Nanobody mutations against a RelE/ParE family toxin

A tyrosine on a target helix, ringed by the binder's CDR2 loop, is the landmark of this site. The target is a bacterial RelE/ParE family toxin from a type II toxin-antitoxin system, and the binder is a 115-residue nanobody. All structures and outcomes here are computer predictions, untested by experiment.

Target sequence: MAYKIEWDIRAYRELKEINNKDAVRILNAVNKLYKQPYVSGEPLEGKFKGKYRMRVGDYRVIYWVKEDEKTVYIISVGHRKDIYR

Starting nanobody: QVQLQESGGGLVQAGGSLRLSCAASGSISGPILVTWYRQAPGKQREWVATMFFDDFILYASSVEGRFTLSRDNAKNTVYLQMNSLKPEDTAVYYCNLGRGGTQYWGQGTQVTVSS

Computed backbone of the complex, before any changes:
Amino acid sequence: MAYKIEWDIRAYRELKEINNKDAVRILNAVNKLYKQPYVSGEPLEGKFKGKYRMRVGDYRVIYWVKEDEKTVYIISVGHRKDIYR
Amino acid sequence: QVQLQESGGGLVQAGGSLRLSCAASGSISGPILVTWYRQAPGKQREWVATMFFDDFILYASSVEGRFTLSRDNAKNTVYLQMNSLKPEDTAVYYCNLGRGGTQYWGQGTQVTVSS
């Protein structure tokens, strides 16, 4: 079943700081998460359980899958070197 | 509760234009997230364009320069102006509006571009 895509304000602000071409690639990839969010990214471990990481070129997207709400919540977007600030 | 109704689809020759509307039953003033998707038969849903909370807009590469997303708060309507249409733009187009953690979908409008 399809998942809703929601953006945290911080993730949105991070997306705006990325050049347009890469931001478009990232948003296109994010919008594909609606179908199989558990498969599209790598699960994170430990206290971050329930969060996922998706790779888009040199960028990483961190997201929650809130199963009870059928929602993929985008937490952060950043260059692979900066994502875990 | 917000209800969405898409309209403006139809049959058009390649090179032509159409304006899709997504009319909301309630106010769309303020921070909203608007996304247009399209889906051709037998294919996965494709992202077309998103207008973010502060009217920052991104377009898929396949439509950049040809499609323009806008809104009219007085009419509670979001528009997708589609110019220079191509046969590969043929699809059912869907409007999604996100507001306050809730998302609303229209039923879709068919766009058919003949060569």

Numbering is sequential along each chain, not by an antibody scheme. Initially, CDR2 surrounds that tyrosine, the toxin's Tyr12. Framework residues Tyr37, Arg45 and Trp47 cover the toxin's helical face from Val24 to Tyr34, while CDR3 reaches the strand bearing its Lys4 and Glu6. Mutations are always in the nanobody, and each variant is made from and compared with the baseline, the best design so far.

1. Q: In CDR2, Thr50 grazes the toxin's Leu27 and Asn31, and Phe56 rests against its Tyr12 and Lys16. In CDR3, Gly101 brushes its Glu6. What do T50N, F56L and G101D do together? A: The variant ranks far worse, with no reliable placement on the target. Losing an aromatic ring or putting an acid near Glu6 could be responsible, but the mutations cannot be separated.

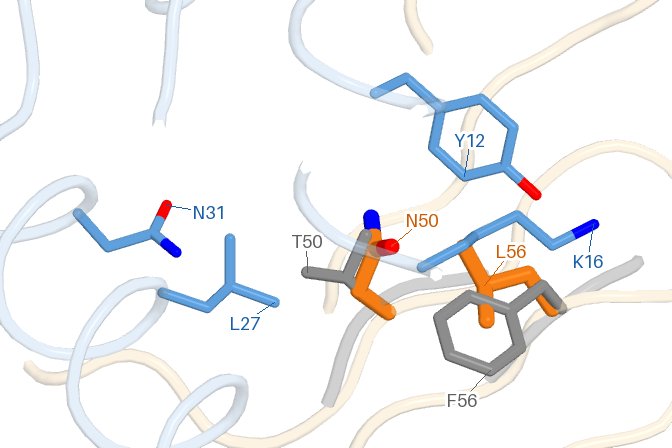
F56L and T50N overlaid on the earlier pose near target Tyr12, Lys16, Leu27 and Asn31, with old side chains gray, new ones orange and target residues blue. In every panel, a dashed line is a polar contact in that particular model; only those that persist from model to model count as bonds in the text.

2. Q: CDR2's Phe52 contacts the toxin's Trp7, Tyr12, Leu15 and Leu27, Phe53 its Ile9 and Tyr12, and Phe56 its Tyr12 and Lys16. How do F52L, F53L and F56D fare? A: They underperform badly in silico, leaving the binding mode uncertain. Stripping the rings from around Tyr12 probably removes too much nonpolar surface.

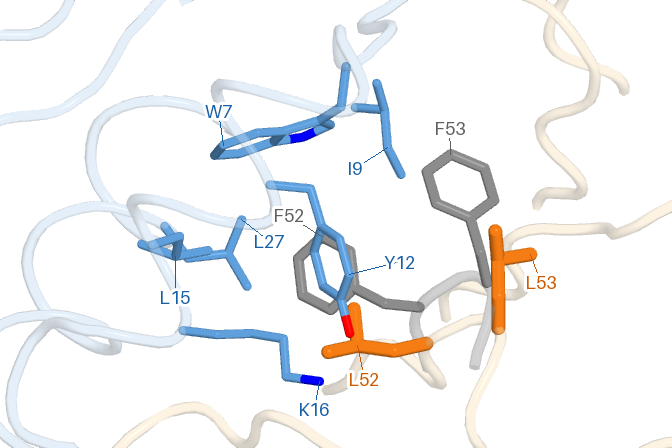
F52L and F53L overlaid on the earlier pose, with target Trp7, Ile9, Tyr12, Leu15 and Leu27.

3. Q: Thr35 in CDR1 only skims the toxin's Asn31. What follows from T35S? A: This is a far poorer predicted binder, without a dependable pose. So faint a contact does not explain it; threonine's branched side chain may support the nanobody's own structure.

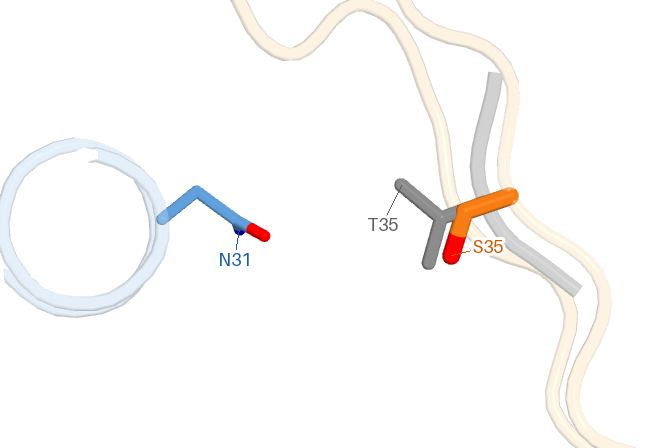
T35S overlaid on the earlier pose beside target Asn31.

4. Q: CDR2's Tyr59 lightly touches the toxin's Val24. How does Y59M compare? A: It ranks worse. Methionine keeps the same light touch, so target contacts do not account for the decline.

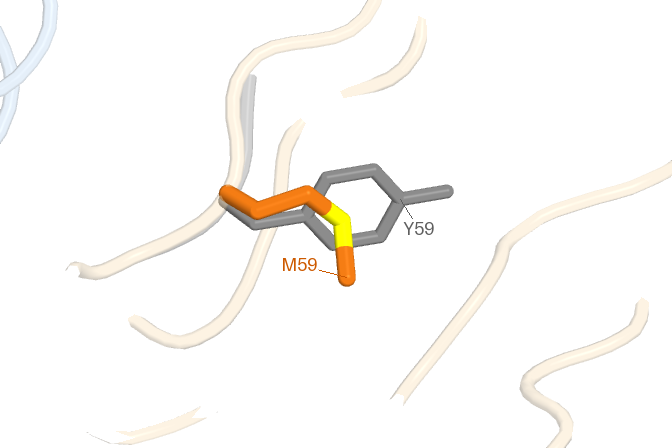
Y59M, with no target residue close enough to draw.

5. Q: CDR1's Leu33 grazes the toxin's Trp7, and Phe56 meets its Tyr12 and Lys16. CDR3's Gln103 lies against its Lys4 and hydrogen-bonds to its Ile5 backbone. What about L33T, F56R and Q103E? A: The variant is predicted to bind far more weakly, and no convincing complex emerges. Arginine beside the positive Lys16 is a plausible cause, though it is not tested alone.

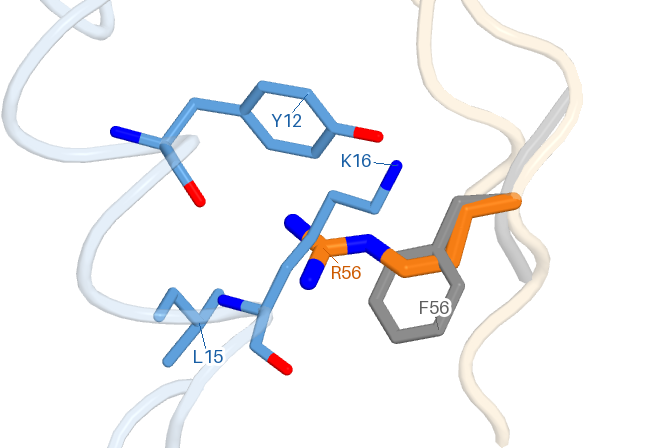
F56R overlaid on the earlier pose near target Tyr12, Leu15 and Lys16.

6. Q: CDR2's Asp54 leans on and hydrogen-bonds to the toxin's Tyr12, and forms a salt bridge with its Lys16. Gly101 and Gln103 sit along the toxin's strand. What comes of D54K, G101D and Q103Y? A: The ranking is far worse, and the nanobody docks differently. Lys54 has no lasting partner, Asp101 meets the toxin's Lys32, and Tyr103 contacts and hydrogen-bonds to its Asn28. Charge reversal opposite Lys16 may help dislodge the original pose.

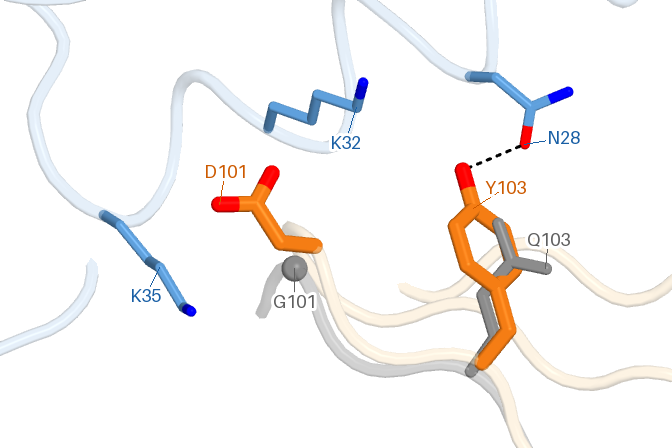
Q103Y and G101D, with the old binder overlaid on the new pose, near target Asn28, Lys32 and Lys35.

7. Q: Leu33 brushes the toxin's Trp7, while Val34 in CDR1 and Arg99 in CDR3 make no consistent target contact. What is the effect of L33I, V34M and R99L? A: The variant underperforms in silico. None of the new residues engages the toxin steadily, so the cost may lie in loop shape or internal packing.

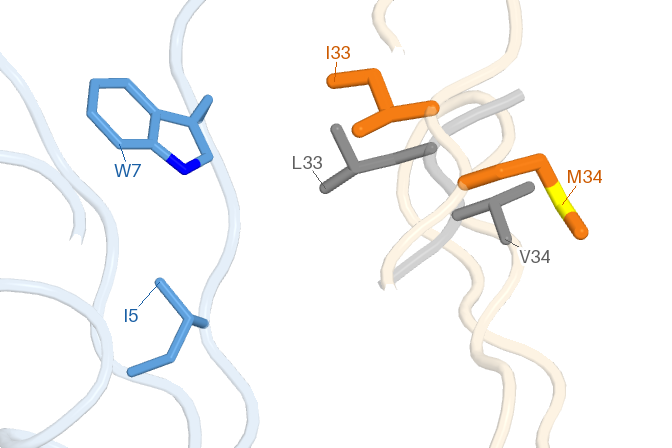
L33I and V34M near target Ile5 and Trp7.

8. Q: Phe56 rests against the toxin's Tyr12 and Lys16, CDR3's Gly98 has no regular partner, and Gln103 meets the toxin's Lys4 and Ile5 backbone. How do F56W, G98S and Q103E perform? A: The variant is predicted to bind more tightly and becomes the baseline, carrying all three forward. Trp56 additionally reaches the toxin's Leu15, Ser98 grazes Ile5, and Glu103 stays against Lys4 but loses the backbone hydrogen bond. The larger ring plausibly covers the helix better, although no mutation is isolated here.

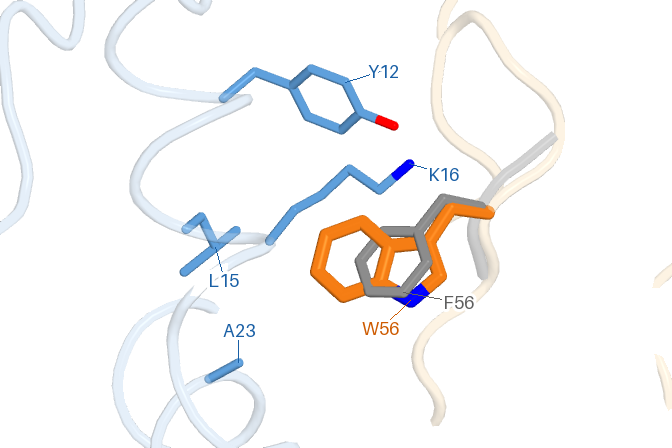
F56W with target Tyr12, Leu15, Lys16 and Ala23.

9. Q: Asp54 still hydrogen-bonds to the toxin's Tyr12 and pairs with its Lys16. What does D54V do alone? A: It ranks far worse, and the complex cannot be modelled with confidence. Valine can form neither the hydrogen bond nor the salt bridge, which suggests that these help anchor CDR2.

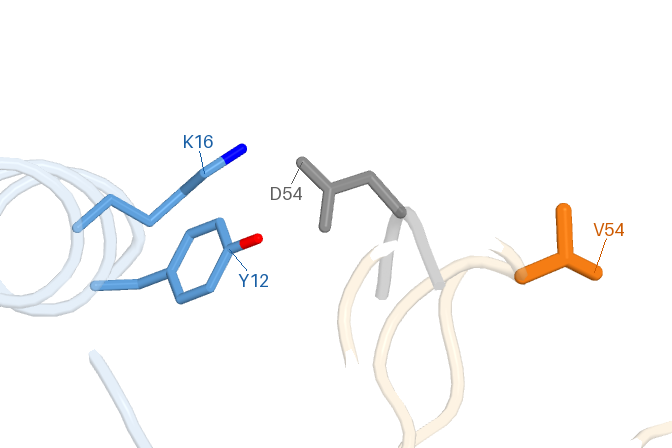
D54V overlaid on the earlier pose beside target Tyr12 and Lys16.

10. Q: Trp56 lies across the toxin's Tyr12, Leu15 and Lys16. How does W56Y change the prediction? A: The result is a much poorer predicted binder with an uncertain pose. Since phenylalanine supports the starting complex, smaller size is probably not the whole reason; tyrosine's hydroxyl may suit this largely nonpolar patch badly.

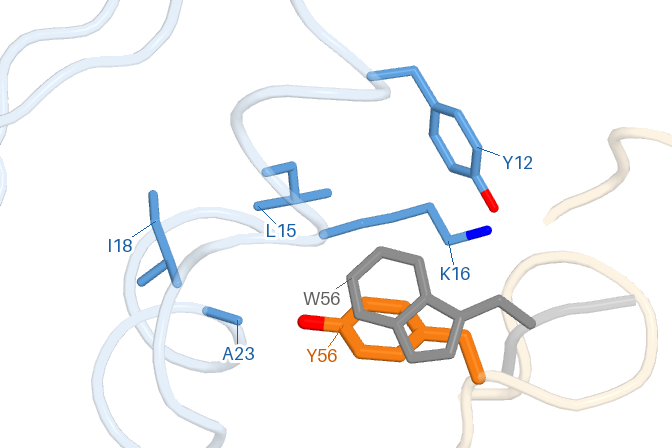
W56Y with target Tyr12, Leu15, Lys16, Ile18 and Ala23.

11. Q: Thr50, Tyr59 and CDR3's Gly100 make glancing contacts with the toxin's Leu27, Val24 and Glu6, respectively. What happens with T50G, Y59F and G100R? A: In silico the variant underperforms severely, finding no trustworthy placement. Those slight contacts explain little, though removing one side chain and replacing a loop glycine could alter the nanobody's shape.

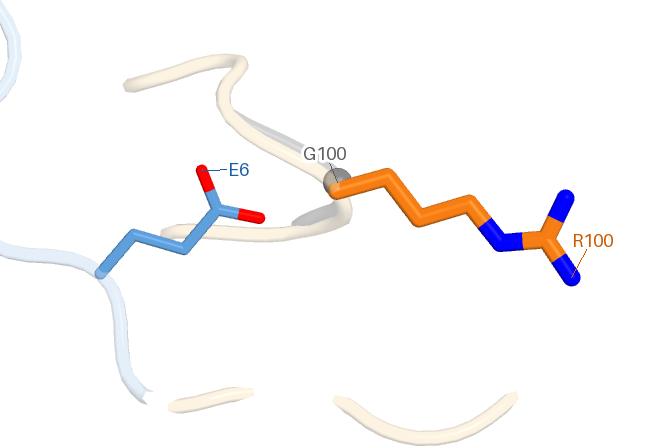
G100R overlaid on the earlier pose near target Glu6.

12. Q: Phe52 now contacts the toxin's Tyr12, Leu15 and Leu27, Phe53 skims its Tyr12, and Trp56 covers its Tyr12, Leu15 and Lys16. Where do F52P, F53M and W56F lead? A: To a far worse ranking and a changed pose. Pro52 retains only Leu27, Met53 meets the toxin's Trp7, and Phe56 keeps tryptophan's partners. Proline may distort CDR2 as well as removing a ring, but the blame cannot be assigned.

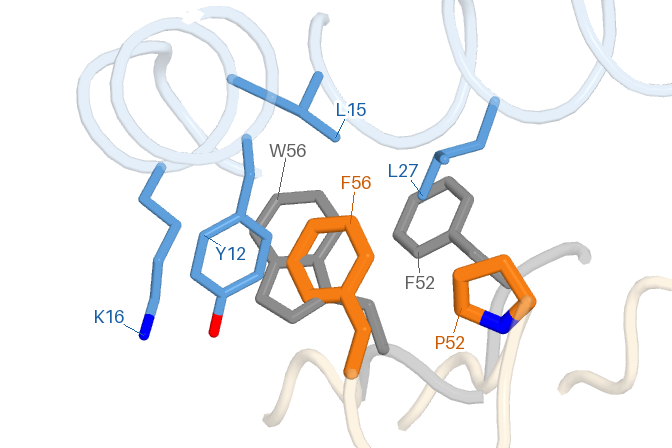
W56F and F52P, with the old binder overlaid on the new pose, near target Tyr12, Leu15, Lys16 and Leu27.

13. Q: Thr50 brushes the toxin's Leu27, Ser98 grazes its Ile5, and Glu103 rests on its Lys4. How do T50R, S98H and E103D fare? A: Predicted binding is far weaker, with no well-defined pose. Arginine and histidine may crowd spaces that held small side chains, and aspartate has less reach than glutamate.

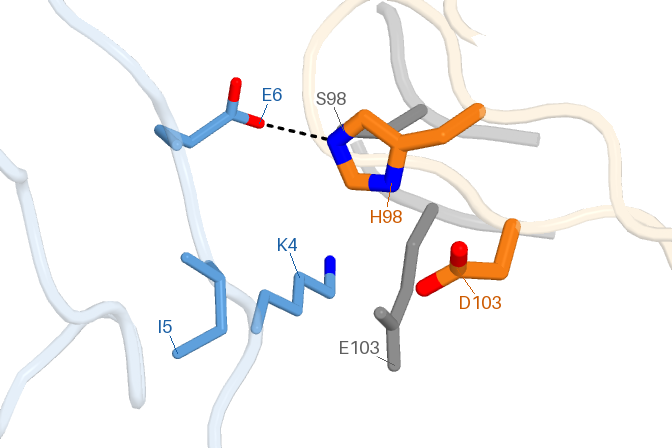
S98H and E103D near target Lys4, Ile5 and Glu6.

14. Q: Trp56 covers the toxin's Tyr12, Leu15 and Lys16, while in CDR3 Thr102 skims its Lys4 and Glu103 presses against it. What about W56M, T102K and E103D? A: This variant ranks far worse, and its docking is unresolved. Flexible methionine lacks tryptophan's broad face, and Lys102 could repel the toxin's Lys4; either might contribute.

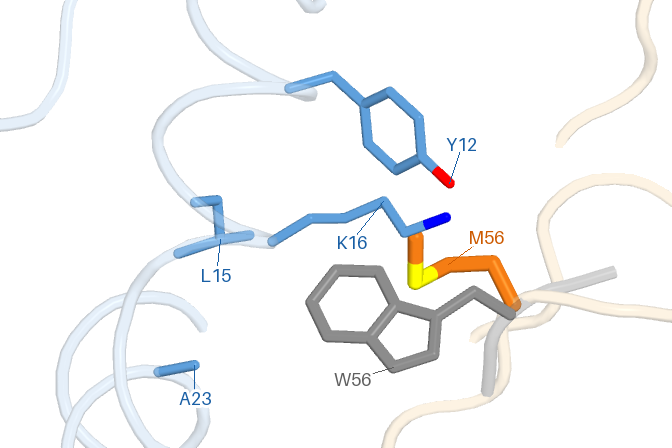
W56M overlaid on the earlier pose with target Tyr12, Leu15, Lys16 and Ala23.

15. Q: Gly100 lies just within reach of the toxin's Glu6. What does G100A do? A: It ranks about level with the baseline and is not kept. Alanine makes the same faint contact, so a methyl group seems to fit without adding anything.

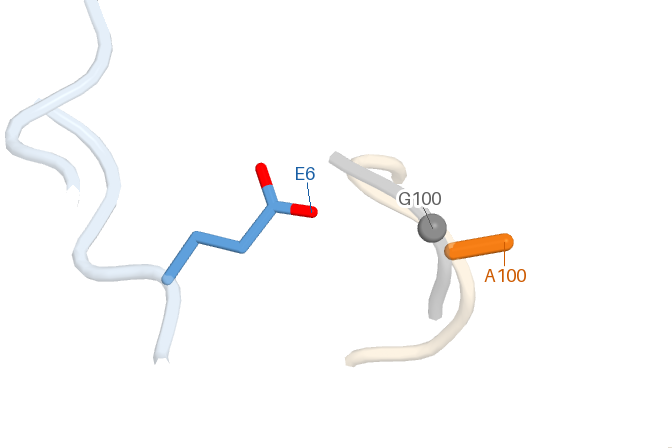
G100A beside target Glu6.

16. Q: Tyr59 still lightly touches the toxin's Val24. How does Y59D compare? A: It is a far poorer predicted binder, with no credible pose. The contact alone cannot explain this. Given methionine's earlier result, the ring may help support the nanobody's binding face.

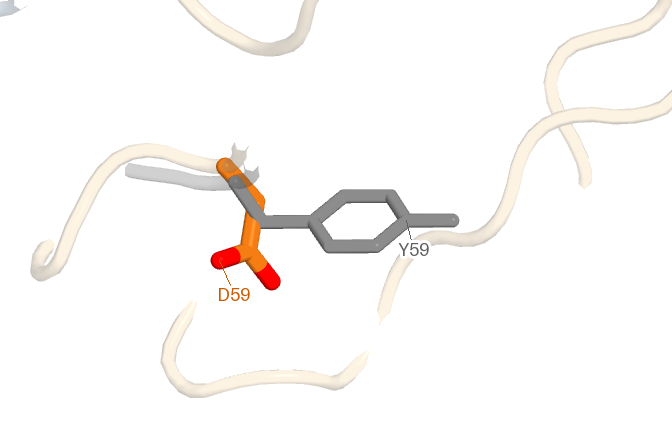
Y59D overlaid on the earlier pose, with no target residue close enough to draw.

17. Q: Leu33 grazes the toxin's Trp7. What does L33T do by itself? A: It outperforms the baseline in silico and is carried forward. Thr33 has no persistent target contact, so the gain is unexplained by the interface; a smaller, more polar residue may suit CDR1. The same mutation appears in variant 5, where its companions may mask its effect.

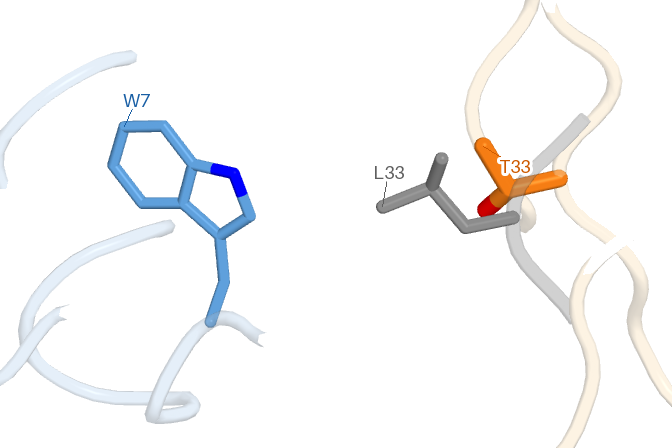
L33T near target Trp7.

18. Q: Phe53 sits against the toxin's Tyr12, Tyr59 brushes its Val24, and Glu103 contacts its Lys4. What results from F53H, Y59R and E103Y? A: The variant is predicted to bind more weakly. His53 and Arg59 keep the old partners, while Tyr103 contacts both Lys4 and Ile5 and hydrogen-bonds to the Ile5 backbone. These additions may be outweighed by losing Tyr59, whose replacement is costly in variants 4 and 16.

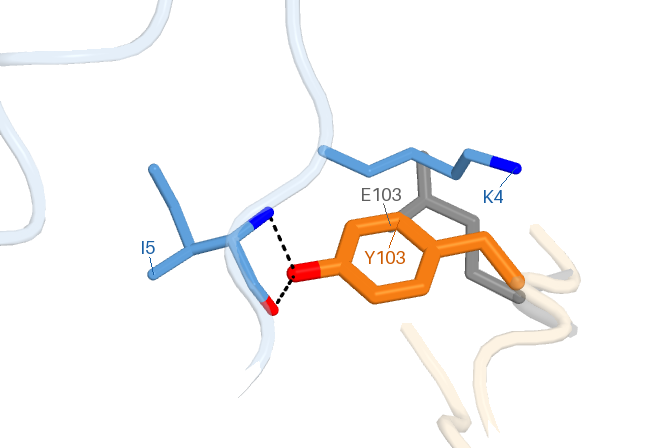
E103Y with target Lys4 and Ile5.

19. Q: Glu103 rests against the toxin's Lys4. What happens when E103Q restores the original residue? A: The ranking hardly moves, and the baseline stays. Gln103 keeps Lys4 and hydrogen-bonds to the toxin's Ile5 backbone and Glu6. Ser98 also gains a hydrogen bond to Glu6, while Gly101 loses its backbone bond to Lys4. The changes seem to balance, suggesting that the charge at 103 contributes little to variant 8's gain.

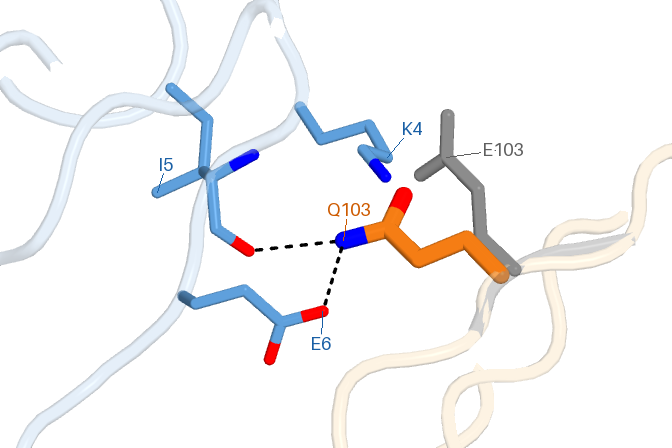
E103Q with target Lys4, Ile5 and Glu6.

The best design overall is variant 17, which carries L33T, F56W, G98S and Q103E. It ranks far better than the start, and its interface is predicted with confidence.

Final nanobody: QVQLQESGGGLVQAGGSLRLSCAASGSISGPITVTWYRQAPGKQREWVATMFFDDWILYASSVEGRFTLSRDNAKNTVYLQMNSLKPEDTAVYYCNLSRGGTEYWGQGTQVTVSS

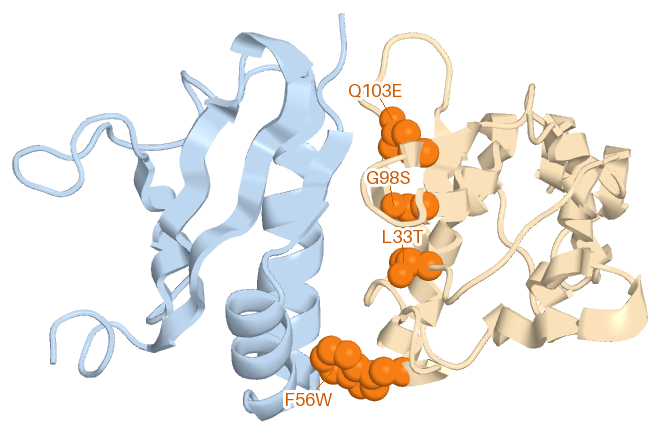
The final complex, with the target pale blue, the binder pale orange and side chains that differ from the start as orange spheres.

What does this target want from a binder? The predictions favor an aromatic CDR2 around the toxin's Tyr12, with phenylalanines at 52 and 53, although neither is mutated alone. At 56 they favor tryptophan, which finally spans the toxin's Tyr12, Leu15, Lys16 and Ala23. At 54 they favor aspartate, which hydrogen-bonds to Tyr12 and pairs with Lys16.

The rest of the helical face is held by nanobody residues that are never varied. Nonpolar Leu58 and Trp47 cover the toxin's Val24 and Leu27, Tyr37 hydrogen-bonds to its Asn31, and Gln44 and Arg45 meet its Tyr34. At the toxin's Lys4, Gly101 supplies a backbone hydrogen bond, and glutamate or glutamine serves about equally at 103.

Among the nanobody's peripheral positions, the predictions favor threonine at 33, keeping Thr35 and Tyr59, and either glycine or alanine at 100. They disfavor valine at 54 and tyrosine at 56. With less certainty, because the mutations come in groups, they also disfavor replacing Thr50, putting nonaromatic residues at 52 or 56, and placing positive charge opposite the toxin's Lys16.